# Fitting a three-helix minibinder to ribosomal RNA large subunit methyltransferase H

A tyrosine near the start of a helix marked this site on ribosomal RNA large subunit methyltransferase H from Parabacteroides distasonis: all three helices of the 70-residue starting minibinder reached it. The structures and binding effects described here all came from computational prediction, and none was measured.

Target: MKIGLIVIGKTDAGYFVEAINEYKNRLTHYIPFEMEVIPDIKNVKNLSEAQQKEKEGELILKALQPGDYLVLLDEKGKEFTSMQFSTYLEKKMHTVPKRLVFVVGGPYGFSEAVYKAASEKISLSKMTFSHQMIRLIFIEQIYRAMTILNNEPYHHE

Starting binder: QMTEFEQMGALAERAGMSPASFVDLLRRLLRIVRKYIRRARRGGARRLRRQARELQALLEEYERRLREQQ

Predicted starting complex, target first:
């Protein structure tokens, strides 16, 4: 199994991008991991919320591969402790043959088509946070789950 | 009004990140921000220096909490 993360829009700060890449590089020691950044839709101020969600949804679905197991990061999804999340990932490693794909949506959430394609929904928090924080914290949580599964302490290198 | 990094601390706590893990994350961010300050062109580092001060203050707070738990 490999893990994918699909996000919408570029990470704003260069130092956030570099921090994300450092955790990503650590994570690839344990499991194949890939991150895809879908560019922001141009002229979004001319779109309704529903139109923006629909266009973002089309791009999300185009980024999927055959056999992908799709999980949405959604505030109404299931919340996990770090131990519960490590157990969740371990179970997916035995049941998902190809790619486990997490998606962070745009500001208005997901289209109906994306919800229909999704297998599950999970949540980091019910509070709203910036996209770059969510990306950094979520990648760190995947890394932490892998260290738990391999009975390793955090690396401070 | 909370700073960006205070918001990140709130997210980390709600996500169940241990103090040790969050200290590691803050040390990493601070090291990288300081690298960006050294490479910034004249006049381009003011925001980065403010962010480094905020990160340093938050790091010192969480390092204190971590020592008190040990």
């Amino acid at each position: 199994m490999k893990i994918g993360l699909i996000v919408i829009g570029k990470t704003d700060a260069g130092y956030f991008v570099e921090a994300i890449n450092e955790y990503k590089n650590r994570l690839t020691h344990y499991i194949p991991f890939e991150m895809e950044v879908i560019p922001d839709i141009k002229n979004v101020k001319n779109l309704s919320e529903a139109q923006q969600k629909e266009k973002e949804g089309e791009l999300i679905l185009k980024a999927l591969q055959p056999g992908d197991y799709l999980v949405l990061l959604d505030e109404k999804g299931k919340e996990f402790t770090s131990m519960q999340f490590s157990t969740y990932l371990e179970k997916k490693m035995h049941t998902v043959p190809k790619r486990l794909v997490f998606v962070v949506g745009g500001p208005y959430g997901f289209s109906e088509a994306v919800y229909k394609a999704a297998s599950e929904k999970i949540s980091l928090s019910k509070m709203t946070f910036s996209h770059q924080m969510i990306r950094l914290i979520f990648i760190e949580q995947i890394y932490r789950a892998m260290t738990i599964l391999n009975n390793e302490p955090y690396h401070h290198e | 009004q909370m700073t960006e990094f205070e918001q990140m601390g709130a997210l980390a706590e709600r996500a169940g990140m241990s103090p040790a893990s969050f200290v590691d994350l803050l040390r990493r961010l601070l090291r990288i921000v300081r690298k960006y300050i050294r490479r910034a062109r004249r006049g381009g580092a003011r925001r980065l220096r403010r962010q480094a001060r905020e990160l340093q203050a938050l790091l010192e707070e969480y390092e204190r909490r971590l020592r008190e738990q040990q």

That tyrosine was the target's Y15. Binder helix 1 lay across a hydrophobic patch including target F16, F129, M133 and I137, and the following loop met S82. Helix 2 covered target Y23 and L136 and ran past the acidic E22 and E18, while helix 3 touched only Y15. Each step applied a set of swaps to the current lead, the best design up to that point.

## Step 1: L11I+M17N

According to the prediction, L11I+M17N made the binder worse at holding the target. In helix 1, I11 kept target F129 and I137 and gained S125, but lost L124, M133 and I134. In the loop, N17 traded methionine's packing against target I137 and E140 for an S82 hydrogen bond and contact with R144. Reduced hydrophobic coverage was a plausible cause, and the starting design stayed.

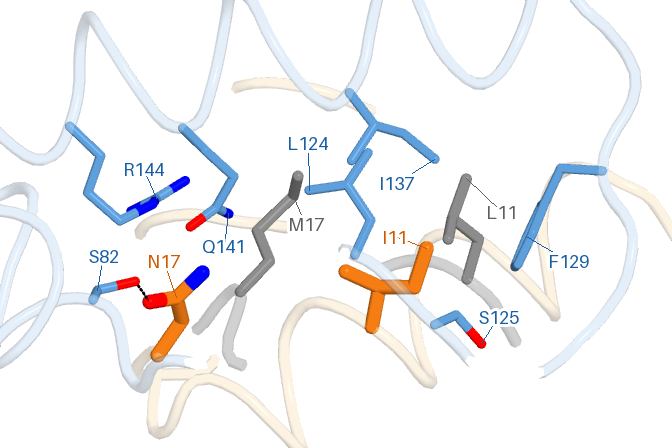
L11I+M17N near target S82, F129, I137 and R144, with old side chains gray, new ones orange and target residues blue. Throughout, dashed lines are the polar contacts of just the one model drawn; some don't hold up in repeat predictions, and the text doesn't count them.

## Step 2: R14K+R31K+L48K

The R14K+R31K+L48K mutant was expected to bind far less avidly than the current lead and was dropped. The swaps touched every helix: R14 had rested against target S125 and M127, R31 had paired with E22, and L48 had met Y15. The variant could not be placed reliably, leaving the cause unknown.

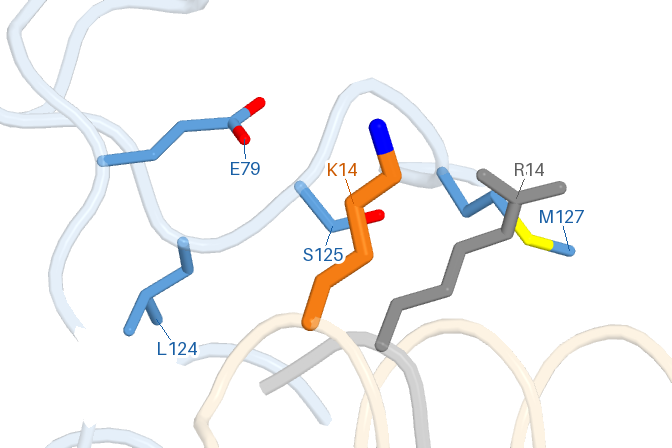
R14K near target L124, S125 and M127.

## Step 3: M8L+R28L

Predicted affinity was higher for M8L+R28L, which became the current lead. In helix 1, L8 kept target F16, M133 and I137 and added L136. In helix 2, L28 stayed against target E22 and Y23 and added A19, shedding both arginine's salt bridge to E22 and its closeness to the positive R26. Better nonpolar fit and less repulsion may have outweighed the loss of that bridge and of binder R31's.

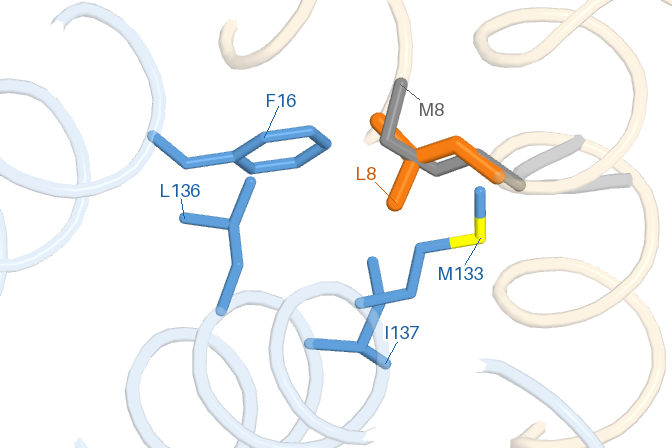
M8L among target F16, M133, L136 and I137.

## Step 4: L8M+R14N

As modelled, L8M+R14N left the binder no better or worse at holding the target, and the lead stood. Restoring methionine lost target L136, while N14 gave up M127 and F129 but hydrogen-bonded to S125. Either both swaps mattered little or they offset each other.

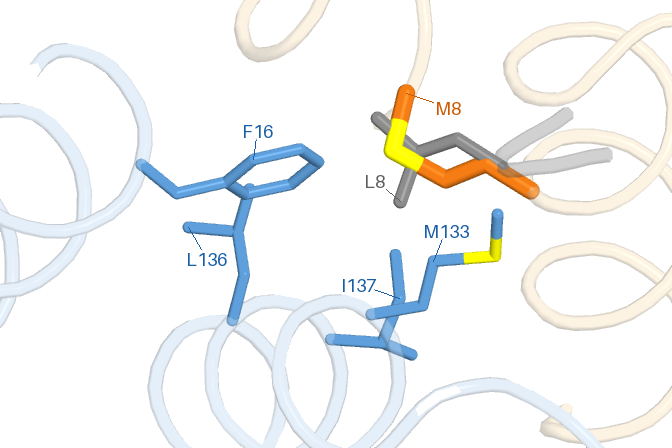
L8M beside target F16, M133, L136 and I137.

## Step 5: L25Y+Q51W

The L25Y+Q51W mutant was predicted to bind much less avidly and was discarded. L25 in helix 2 had sat against target Y23 and L136, and Q51 in helix 3 had hydrogen-bonded to Y15. The larger rings may have crowded these places, but no dependable complex emerged to show it.

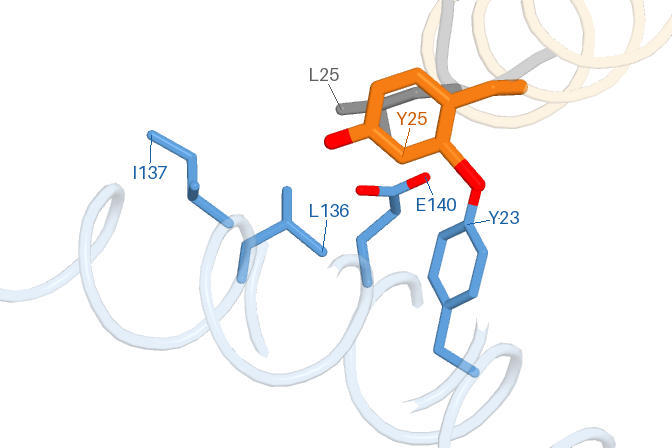
L25Y near target Y23, L136, I137 and E140.

## Step 6: L8M+K35R+Y36R

Computed affinity was lower for L8M+K35R+Y36R, so the lead was unchanged. M8 again lost target L136. In helix 2, R35 preserved the salt bridge to target E18, and R36 kept tyrosine's contacts with G14 and Y15 while replacing its E18 hydrogen bond with a salt bridge. Such similar contacts did not clearly explain the decline.

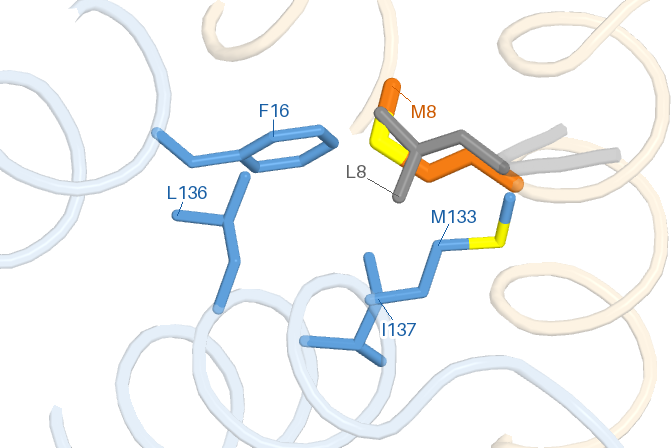
L8M with target F16, M133, L136 and I137.

## Step 7: D24P+Q51Y

According to the prediction, D24P+Q51Y made the binder far worse at holding the target, and the pair was rejected. P24 touched target Y154 as aspartate had, Y51 lay against Y15 without glutamine's hydrogen bond, and binder L8 lost target F16. Proline lacks a backbone amide hydrogen and may have distorted helix 2.

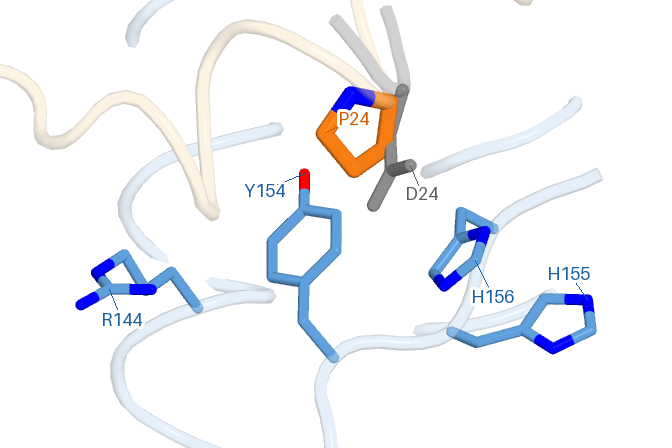
D24P near target R144, Y154, H155 and H156.

## Step 8: L8Y+Q51F

The L8Y+Q51F mutant was expected to bind less avidly and was not kept. Y8 retained only target M133, losing F16, L136 and I137, which suggested that a bulky, polar-tipped ring suited this patch poorly. F51 met target Y15 and F16 but could not form glutamine's hydrogen bond.

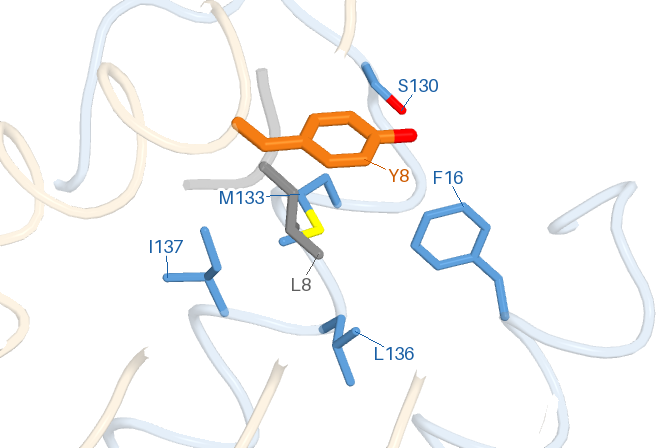
L8Y near target F16, M133, L136 and I137.

## Step 9: Y36Q+Q51Y

Modelled affinity rose with Y36Q+Q51Y, and both swaps entered the current lead. Q36 kept the hydrogen bond to target E18 but released G14 and Y15. Y51 lay against target Y15 without the former hydrogen bond, and binder E4 now also leaned on that ring. The gain may have come from rearranged packing around it. Since step 7 also contained Q51Y, proline became the likelier cause of that loss.

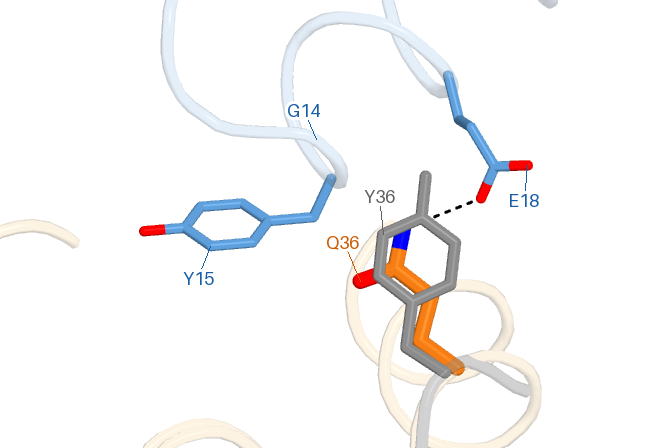
Y36Q beside target G14, Y15 and E18.

## Step 10: G16K+L25N

In the prediction, G16K+L25N greatly weakened the binder's hold, and the lead stayed. G16 in the loop had only grazed target S82, while L25 had covered Y23 and L136. No reliable binding arrangement was found. Losing glycine's backbone freedom or putting a polar amide against a hydrophobic surface could each have been responsible.

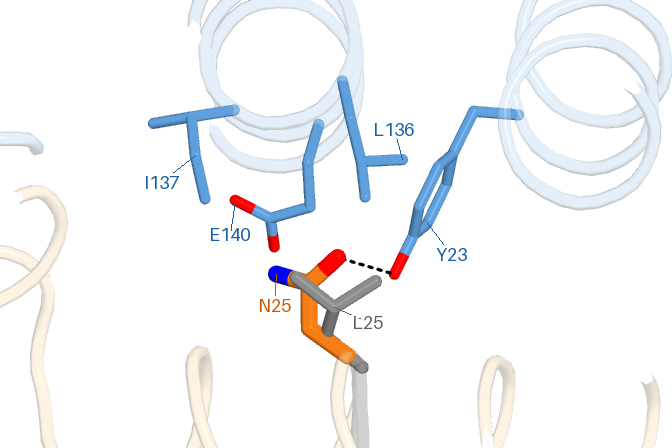
L25N near target Y23, L136, I137 and E140.

## Step 11: E4L+R14A+L28K

The E4L+R14A+L28K mutant was predicted to bind less avidly and was set aside. In helix 1, L4 lost glutamate's hydrogen bonds to target Y15 and Q132, and A14 reached only S125. K28 regained a salt bridge to target E22 but brought positive charge back beside R26, a possible penalty consistent with step 3.

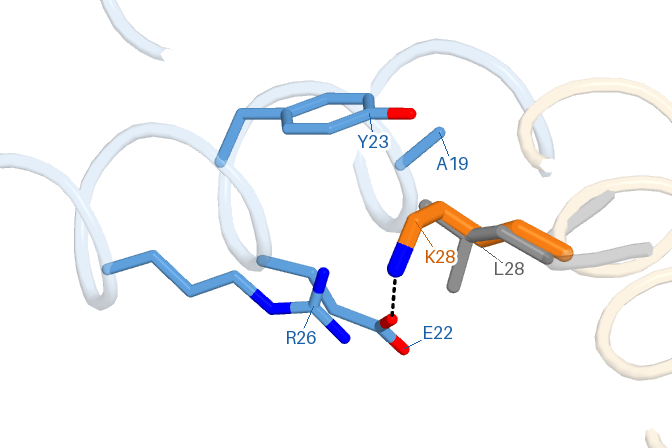
L28K among target A19, E22, Y23 and R26.

## Step 12: E4Q+R14S+D24E

Predicted affinity was higher for E4Q+R14S+D24E, which became the current lead. Q4 kept its hydrogen bond and packing with target Y15 but left F16, Q132 and M133. S14 exchanged contact with target M127 and F129 for a hydrogen bond to S125, and E24 preserved the salt bridge to R144. Unlike leucine and alanine in step 11, glutamine and serine offered hydrogen bonds, which may have helped, though no swap was isolated.

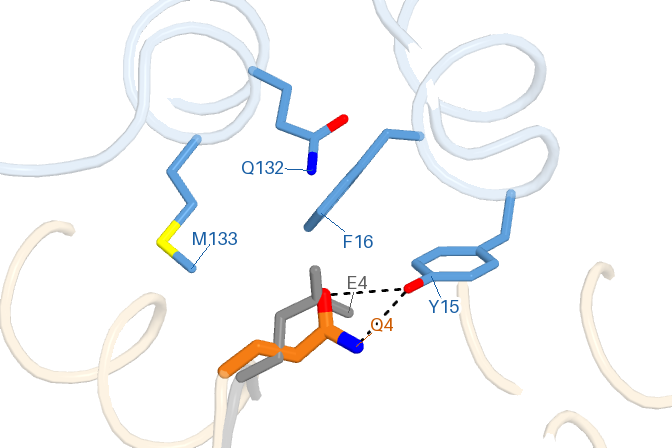
E4Q near target Y15, F16, Q132 and M133.

## Step 13: Q4Y+Q7I+L8Y

As modelled, Q4Y+Q7I+L8Y made the binder far worse at holding the target, and the lead remained. Y4 left target Y15 for F16 and M133, and I7 added F129. Y8 hydrogen-bonded to the backbone of target M133 but lost L136. Farther along, binder A15 lost its backbone hydrogen bond to target L124, suggesting that the added bulk displaced helix 1.

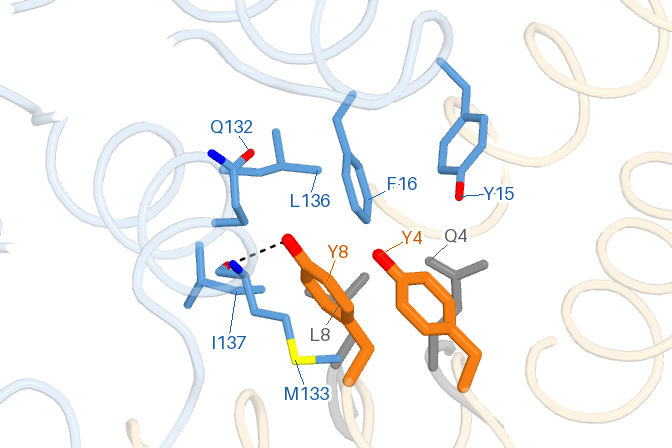
Q4Y+L8Y near target Y15, F16, M133 and L136.

## Step 14: K35R+R41G+Q69E

The K35R+R41G+Q69E mutant was expected to bind about as the current lead did and was not adopted. R35 paired with target E18 just as lysine had, so either positive side chain seemed adequate. Binder positions 41, in a loop, and 69, in helix 3, had no lasting target contact before or after.

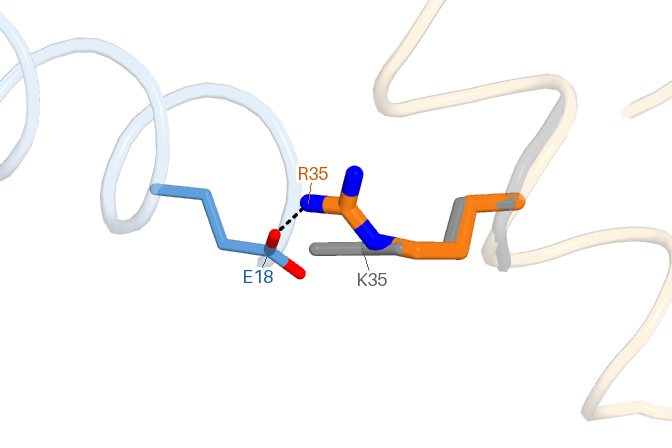
K35R beside target E18.

## Step 15: Q4F+Q7W

Computed affinity was far lower for Q4F+Q7W, which was dropped. F4 moved from target Y15 to F16 and M133, and W7 added F129 to its M133 contact. The backbone bond between binder A15 and target L124 vanished again, this time with L8 unchanged, so bulk early in helix 1 appeared enough to unseat its far end.

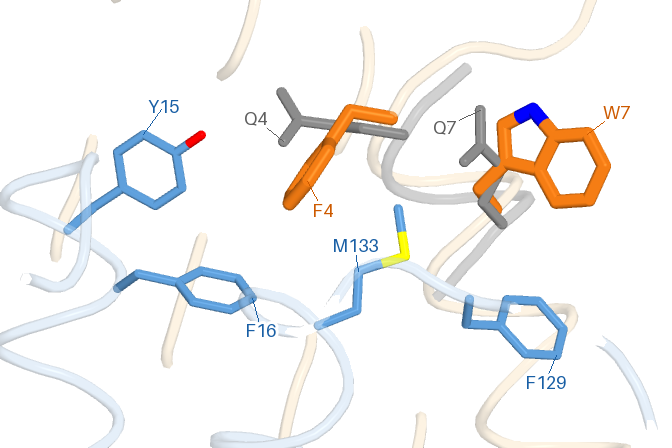
Q4F+Q7W near target Y15, F16, F129 and M133.

## Step 16: F5Y+L25K+L29A

According to the prediction, F5Y+L25K+L29A left the binder much worse at holding the target, and it was discarded. F5 had touched target Y15, L25 had met Y23 and L136, and L29 had spanned Y15 and L136. The variant had no trustworthy placement. Burying a charge and shrinking its neighbor plausibly spoiled the hydrophobic face of helix 2.

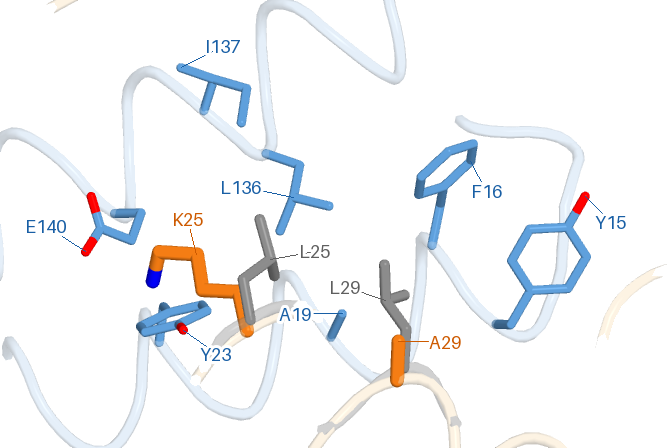
L25K+L29A laid onto the earlier design's pose, near target Y15, Y23, L136 and E140.

## Step 17: A10V+L58V+E63Q

The A10V+L58V+E63Q mutant was predicted to bind about as avidly as the current lead, which stayed. In helix 1, V10 touched target F129 as alanine had, while positions 58 and 63 in helix 3 remained off the interface. Binder L8 lost target L136 without evident cost.

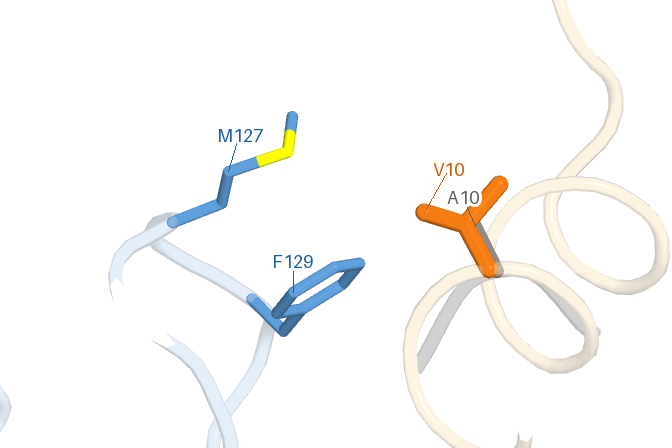
A10V beside target M127 and F129.

## Step 18: R39Q+R41G

Modelled affinity was similar for R39Q+R41G, and the lead was retained. Neither position, late in helix 2 and in the next loop, engaged the target consistently in either form, which probably explained why their charges were dispensable. Binder L8 lost target F16, also without apparent penalty.

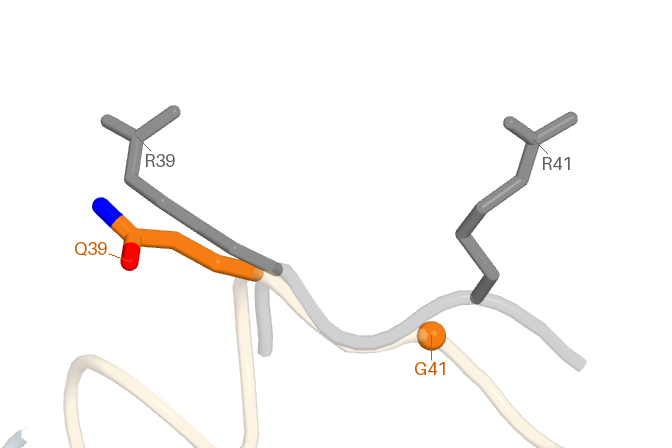
R39Q+R41G, with no target residue close enough to be drawn.

## Step 19: G16P+L48F

In the prediction, G16P+L48F made the binder far worse at holding the target, and it was rejected. P16 touched target L124 but lost glycine's backbone hydrogen bond to S82, and binder L8 and S14 lost packing too. In helix 3, F48 only brushed target Y15, as leucine had, making a constrained loop the likelier explanation.

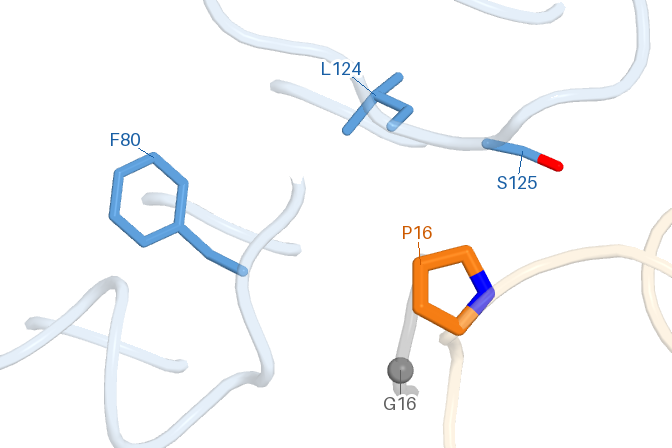
G16P near target F80, L124 and S125.

## The resulting design: E4Q+M8L+R14S+D24E+R28L+Y36Q+Q51Y

The best design was the lead from step 12, which also carried the swaps of steps 3 and 9. It was predicted to bind far better than the start, with a confidently modelled interface.

Final binder: QMTQFEQLGALAESAGMSPASFVELLRLLLRIVRKQIRRARRGGARRLRRYARELQALLEEYERRLREQQ

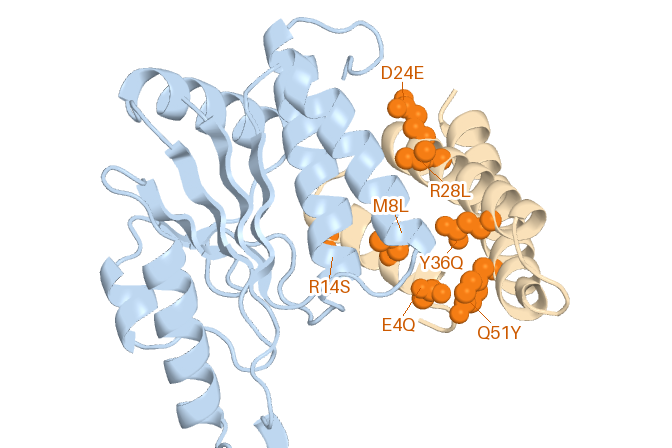
The final complex, with the target pale blue, the binder pale orange and side chains that differ from the start as orange spheres.

## What this target wanted from a binder

The predictions favored an aliphatic center: binder L8 and L11 on the patch around target M133 and I137, M17 beside I137, and L25, L28, L29 and I32 across target Y15, A19, Y23 and L136. Around target Y15, they favored glutamines at binder positions 4 and 36 together with tyrosine at 51. At the polar edges, the best design placed a serine at 14 against target S125, an acid at 24 against R144 and a positive side chain at 35 against E18. The backbone of binder A15 and G16 held target L124 and S82.

The predictions went against variants with large aromatics at binder positions 4, 7 or 8, proline at 16 or 24, positive charge at 28, or tyrosine, asparagine or lysine at 25. Swaps away from the interface, at 39, 41, 58, 63 and 69, made little difference. Because swaps always came in groups, these preferences were inferences, the most consistent being to keep leucine at 25 and avoid added bulk early in helix 1.